# Fitting a minibinder to a hydrophobic patch with charged edges

How do you cover an oily protein surface while satisfying the charges around it? That is the problem posed by our target, a putative amidophosphoribosyl-transferase from Robiginitalea. Its largely helical site sets leucines, methionines and aromatic rings beside aspartates, arginines and a lysine.

Here is the target sequence: MPLTEYDFQSENPVDRLFFGQRAVEKTSAFLFYSPGGLVQKLIHQLKYQGREQLGDLFGDWYGMQLRAEPALQNLDFVMPVPLHPRKRRQRGYNQCSRFARRIAAHLGARYSEGHLVRTAHSRTQTARNRWNRWEGIRGAFSLRNPEELEGRRILLVDDVITTGSTLEACAEAFAPLSRTTLLLAALATVP

And here is our starting minibinder, 86 residues long: MSVEEVVKKVAEAGKEIYSKKGPEGLPEIIKKIQELLMKHLGLSDSKSEALIEAILLIMVYVHDSANGEPDEGYLEDAVKELKKLL

Backbone model:
């Protein structure tokens, strides 16, 4: 099986991508992604061919492994990495949503799709100017109702980690929250 | 038995475990699929890429069957992978 055998306790290569992020406690991934391999083919079907049930399979499979992790026993939320609203309209779904819902169920955590959102450009001149100046490059992601997240333990979930830049950008949205803990997971990573 | 018949038999065994245990049975299903494929096809290398891909494809089919939308193409692809070993 193309399992990484990574956990949420021992150091692993994906964990190192986030070493400087204060809020990130631990990072892991389930499968190795190889170009031309089966995992790539299945993730491609999930993203581009409407095979949303693959999210349920991977969520159940990884979720059963994650239930044994001490670091994940007291999670408040599981959140998918949000898809840009334009891509969400084009594709019709977020490929991480079913995966994240199943993991949340296995861990006894709340699924949330509404707190972490992809930043969209404002149409107003005033909002666009402030947005562009302070958040345009670093603010790819934003929080809604951030007061609900203070002191919470949150698992962020993505489909593939390569450089970690997407999850790092997500984690930056949580920087103003002083007591919030992030754990990061992906369905797959590169060897 | 043909590869096709073995794959169908293995998929049915996996579905039986899933019907009893649901998602908690997935590790057992993976192990059972591997055991039965190697036994009935006379395979000795549990680490071959083609065997691993076949196991994963059959597992997808078993899970999809329990959720009401099985795709026979996954079993057909598993058969193709296993024939590389024979």
């Amino acid at each position: 099986m193309p399992l990484t055998e990574y956990d949420f306790q021992s150091e692993n290569p994906v964990d190192r991508l986030f070493f400087g992020q204060r809020a990130v406690e631990k990072t892991s991934a389930f499968l190795f992604y190889s170009p031309g391999g089966l995992v790539q083919k299945l993730i491609h079907q999930l993203k581009y061919q409407g095979r949303e049930q693959l999210g349920d399979l991977f969520g159940d499979w990884y979720g059963m492994q994650l239930r044994a992790e001490p670091a994940l026993q007291n999670l408040d939320f599981v959140m998918p990495v949000p898809l840009h609203p334009r891509k969400r309209r084009q594709r019709g779904y977020n490929q991480c949503s079913r995966f994240a819902r199943r993991i949340a169920a296995h861990l006894g955590a709340r699924y949330s799709e509404g707190h972490l959102v992809r930043t969209a450009h404002s149409r107003t001149q005033t909002a666009r100017n402030r947005w562009n100046r302070w958040e345009g490059i670093r603010g790819a992601f934003s929080l809604r109702n951030p007061e609900e997240l203070e002191g919470r333990r949150i698992l962020l979930v993505d489909d593939v980690i390569t450089t970690g830049s997407t999850l790092e950008a997500c984690a930056e949205a949580f920087a103003p929250l002083s007591r919030t803990t992030l754990l990061l997971a992906a369905l797959a990573t590169v060897p | 038995m043909s590869v096709e018949e073995v794959v169908k038999k293995v998929a049915e065994a996996g579905k039986e475990i899933y019907s009893k245990k649901g998602p908690e049975g997935l590790p057992e299903i993976i192990k059972k699929i591997q055991e039965l494929l190697m036994k009935h096809l006379g395979l000795s290398d549990s680490k071959s890429e083609a065997l691993i891909e076949a196991i994963l494809l059959i597992m997808v089919y078993v899970h999809d069957s329990a959720n009401g939308e099985p795709d026979e193409g996954y079993l057909e692809d598993a058969v193709k992978e296993l024939k590389k070993l024979l």

All the structures and binding effects that follow are computed predictions, not laboratory measurements. Each round makes one change to the binder and compares it with the best design so far, the reference.

## 1. Leu56Glu

We begin with Leu56Glu, in helix 3, which comes out far behind in the prediction. The leucine lies against the target's Met1, Leu38, Leu42 and Trp61, whereas the glutamate variant cannot be placed reliably. Burying a charge among these nonpolar groups is probably too costly.

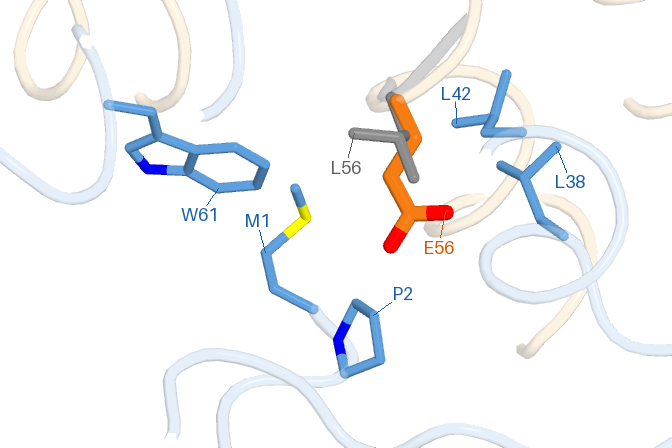
Leu56Glu laid onto the earlier pose near target Met1, Leu38, Leu42 and Trp61, with the old side chain gray, the new orange and target residues blue. Throughout, dashed lines are the polar contacts of just the one model drawn; the text goes by what most predictions agree on, which may be fewer bonds.

## 2. Pro23Ser

Pro23Ser, in helix 2, comes out about level. Proline touches target Asp60 and His106, while serine touches Asp60 and Met64, and binder Ile30 loses target Met1. The exchanges may roughly cancel, and we keep proline.

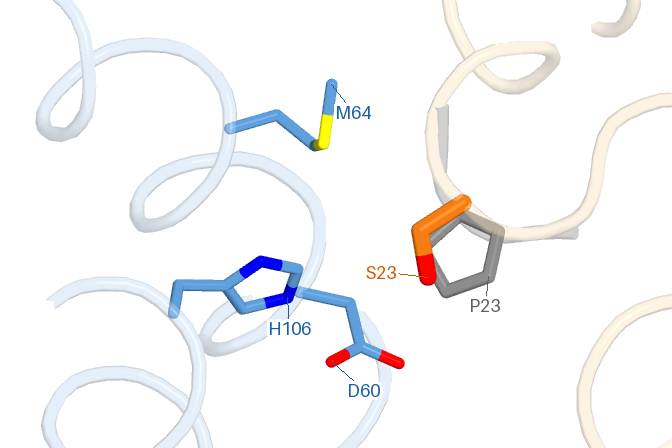
Pro23Ser beside target Asp60, Met64 and His106.

## 3. Glu69Asp

The loop change Glu69Asp makes little predicted difference. Glutamate only grazes target Gln53, and the shorter aspartate has no lasting partner. There seems to be little to lose here, and the reference stands.

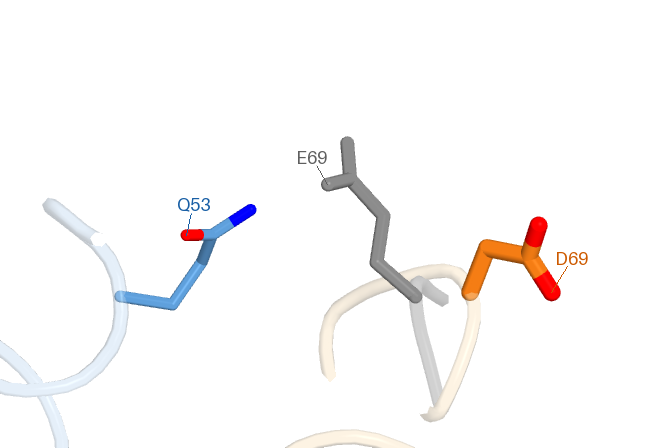
Glu69Asp with target Gln53.

## 4. Glu24Val

Glu24Val, in helix 2, is predicted to destabilize the complex severely. Glutamate rests on target Met64 and forms a salt bridge with Arg67. With valine, no dependable binding arrangement emerges, plausibly because a short, uncharged side chain cannot pair with the arginine.

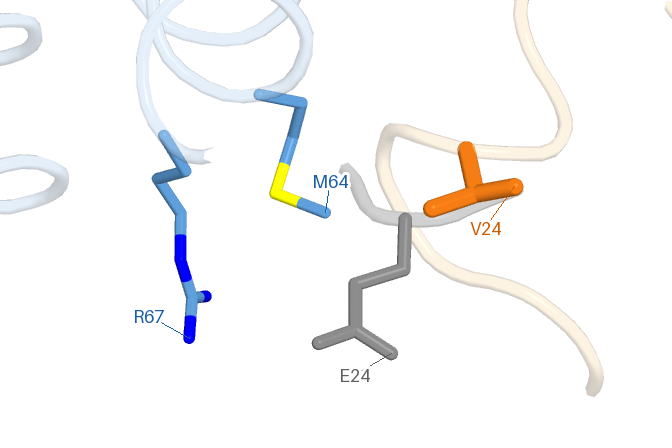
Glu24Val next to target Met64 and Arg67.

## 5. Ile52Val

In helix 3, Ile52Val performs much like the reference in silico. Both side chains reach target Met1, so isoleucine's extra carbon appears dispensable. The starting design remains our reference.

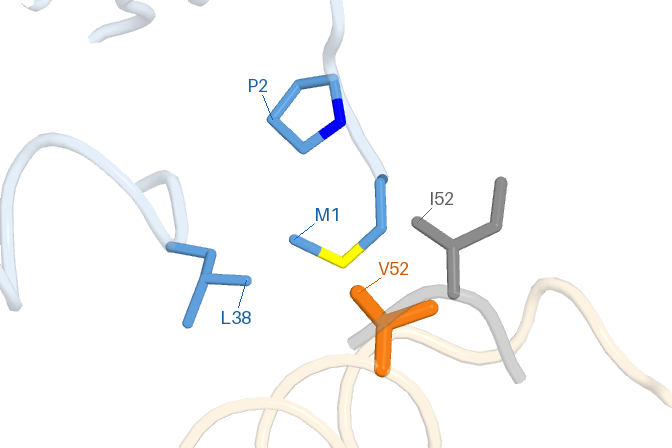
Ile52Val with target Met1, Pro2 and Leu38.

## 6. Met59Gln

Met59Gln, further along helix 3, underperforms by a wide margin in silico. Methionine leans on target Trp61, while glutamine leaves the binder's placement uncertain. The two are similar in length, so the likely trouble is a polar amide where the ring favors a nonpolar neighbor.

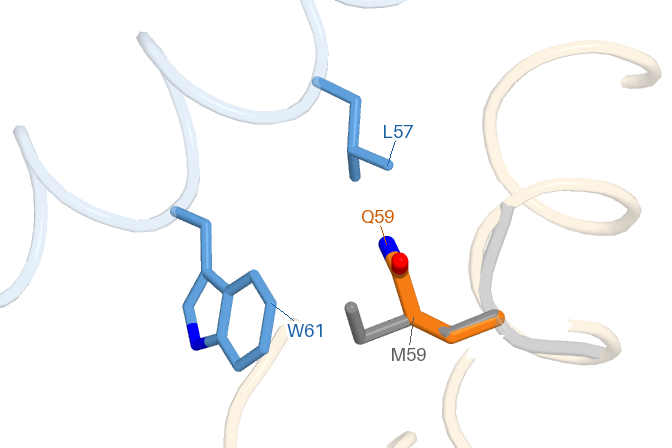
Met59Gln superimposed on the earlier pose, by target Leu57 and Trp61.

## 7. His63Gln

With His63Gln, also in helix 3, the design falls far behind in the prediction. Histidine sits against target Asp56 and Leu57 and hydrogen-bonds to Asp60. With glutamine the binder shifts, the new side chain merely brushes target Arg130, and binder Leu56 loses target Leu38 and Leu42. Glutamine can hydrogen-bond too, so the ring's shape may matter.

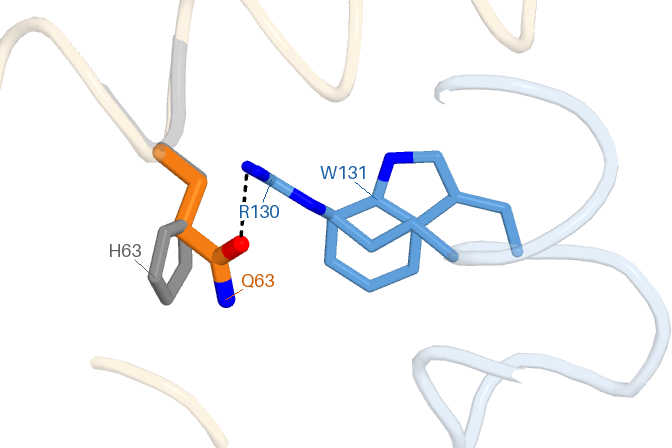
His63Gln near target Arg130 and Trp131, with the old binder laid onto the new pose.

## 8. Leu56Ile

Leu56Ile is predicted to stabilize the complex and becomes the reference. Isoleucine keeps target Met1 and Leu42 but gives up Leu38 and Trp61. Elsewhere some packing is lost, but binder Glu53 gains a hydrogen bond to target Gln45, and binder Val60 and Tyr74 engage target Gln53. Moving the side chain's branch point may let these neighbors settle more favorably.

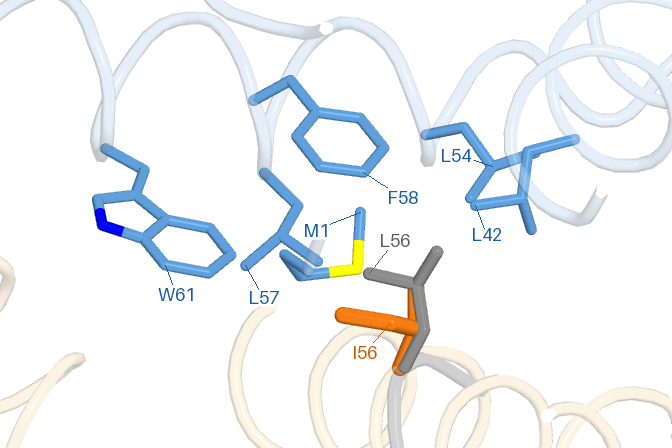
Leu56Ile among target Met1, Leu42, Phe58 and Trp61, with the old binder overlaid on the new pose.

## 9. Glu24Asp

Glu24Asp comes out ahead in the prediction, and we carry it forward. In the Leu56Ile design, glutamate touches target Met64 without a salt bridge, whereas aspartate pairs with Arg67. The binder also moves, bringing its Pro27 onto target Met64 and its Ile52 onto target Pro2 and Leu3. Set beside valine, this suggests that an acid suits the position, though the repacking may contribute.

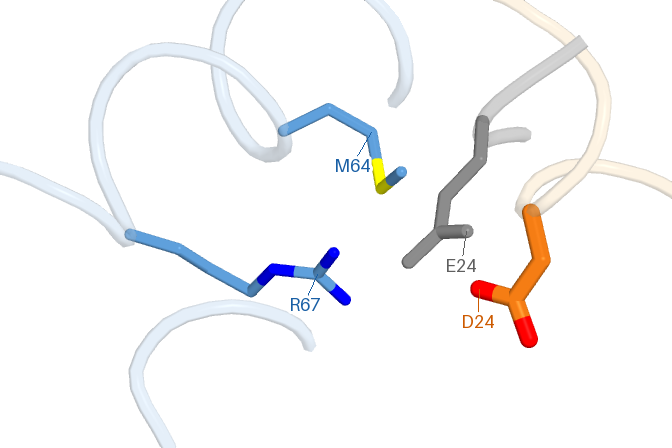
Glu24Asp alongside target Met64 and Arg67.

## 10. Ile52Val

On this reference, Ile52Val is again roughly neutral in the prediction. Either residue contacts target Met1, Pro2 and Leu3, which may explain the tie, although binder His63 loses target Asp56. Isoleucine stays.

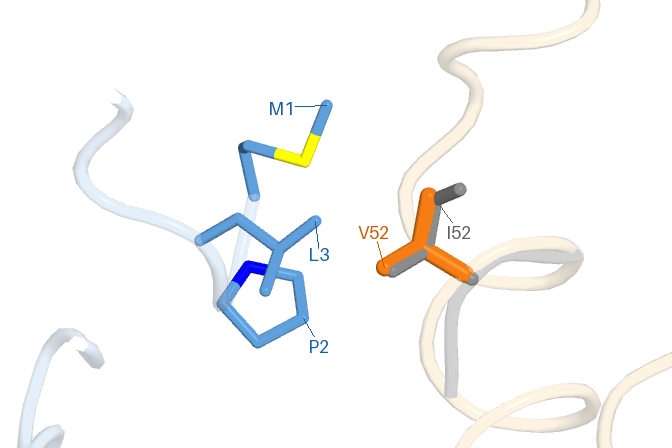
Ile52Val beside target Met1, Pro2 and Leu3.

## 11. Ile30His

Ile30His, in helix 2, about matches the reference in silico and is not kept. Histidine meets target Trp61, as isoleucine does. The binder repositions, giving up contacts with target Pro2 and Leu3 while adding others with His106, Leu57 and the Leu38 backbone, apparently an even trade.

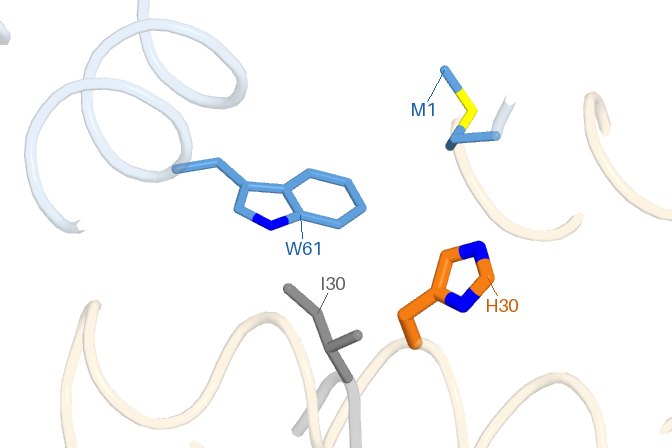
Ile30His with target Met1 and Trp61.

## 12. Ile56Ser

For Ile56Ser, the prediction is a strongly destabilized complex. Isoleucine now nestles among target Pro2, Leu38, Phe58 and Trp61, and serine yields no trustworthy bound structure. A small, polar side chain presumably cannot fill this hydrophobic space.

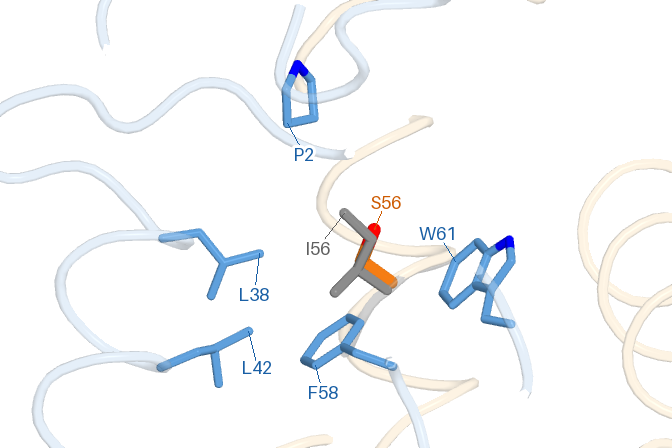
Ile56Ser placed on the earlier pose, among target Pro2, Leu38, Leu42, Phe58 and Trp61.

## 13. Lys47Glu

Lys47Glu, in a loop, heavily underperforms in silico. Lysine contacts target Met1 and forms a salt bridge with target Glu5. Glutamate holds on to neither, and the binder slides off target Pro2 and Leu3. Turning attraction into repulsion is a reasonable explanation, and lysine remains.

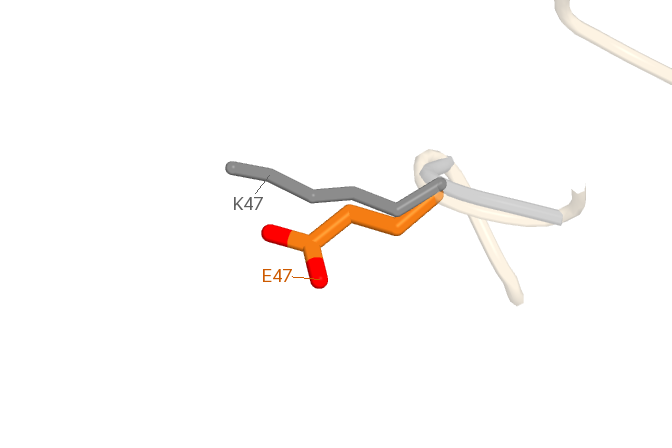
Lys47Glu with the old binder laid onto the new pose and no target residue near enough to draw.

## 14. Ile30Tyr

Ile30Tyr outperforms the reference in silico and replaces it. Isoleucine touches only target Trp61. Tyrosine keeps that contact, reaches Met1 and hydrogen-bonds to its backbone. The binder shifts much as it does with histidine, which only ties, so tyrosine's longer reach and hydroxyl may be what counts.

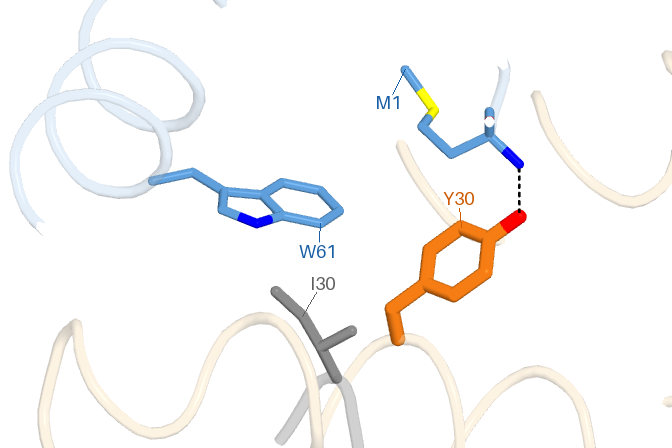
Ile30Tyr next to target Met1 and Trp61.

## 15. Asp77Ser

Asp77Ser, in helix 4, leaves the prediction essentially unchanged. A salt bridge to target Arg51 becomes a hydrogen bond to the same residue, suggesting that a neutral polar partner is enough. We retain aspartate.

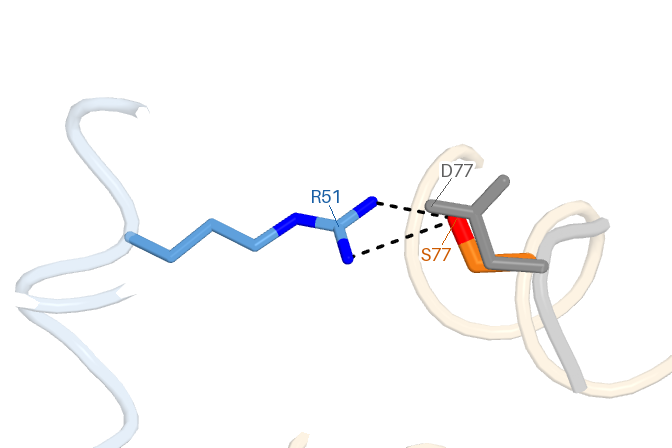
Asp77Ser with target Arg51.

## What this target wants

The best design carries Glu24Asp/Ile30Tyr/Leu56Ile. It comes out far ahead of the start in the prediction, with a confidently modelled interface.

Its sequence is: MSVEEVVKKVAEAGKEIYSKKGPDGLPEIYKKIQELLMKHLGLSDSKSEALIEAIILIMVYVHDSANGEPDEGYLEDAVKELKKLL

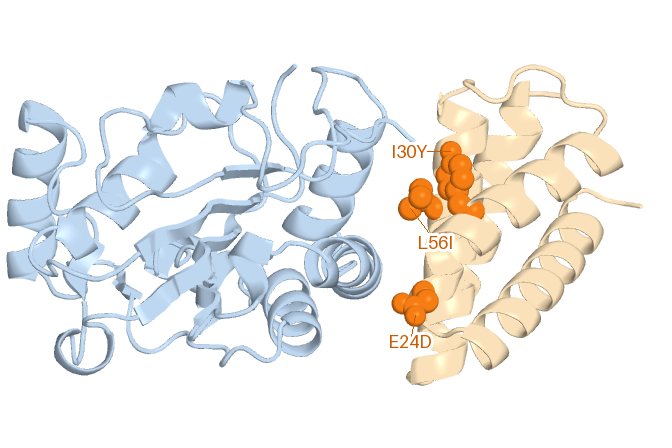
The whole final complex, with the target pale blue, the binder pale orange and the Glu24Asp/Ile30Tyr/Leu56Ile side chains as orange spheres.

At the center, the predictions favor nonpolar side chains on helix 3: isoleucine at binder position 56, against target Met1, Leu42 and Phe58, and methionine at 59, against target Leu57 and Trp61. Around them, they favor rings that both pack and hydrogen-bond, with binder His63 reaching target Asp60 and binder Tyr30 reaching the target's Met1 backbone.

At the binder's edges, they favor aspartate at 24 and lysine over glutamate at 47. Neither salt bridge appears in the final model, so the reasons remain tentative. Binder positions 23, 52, 69 and 77 tolerate the changes tried.

What the predictions warn against is a charged or small polar residue at binder position 56, glutamine at 59 or 63, valine in place of the acid at 24, and a reversed charge at 47.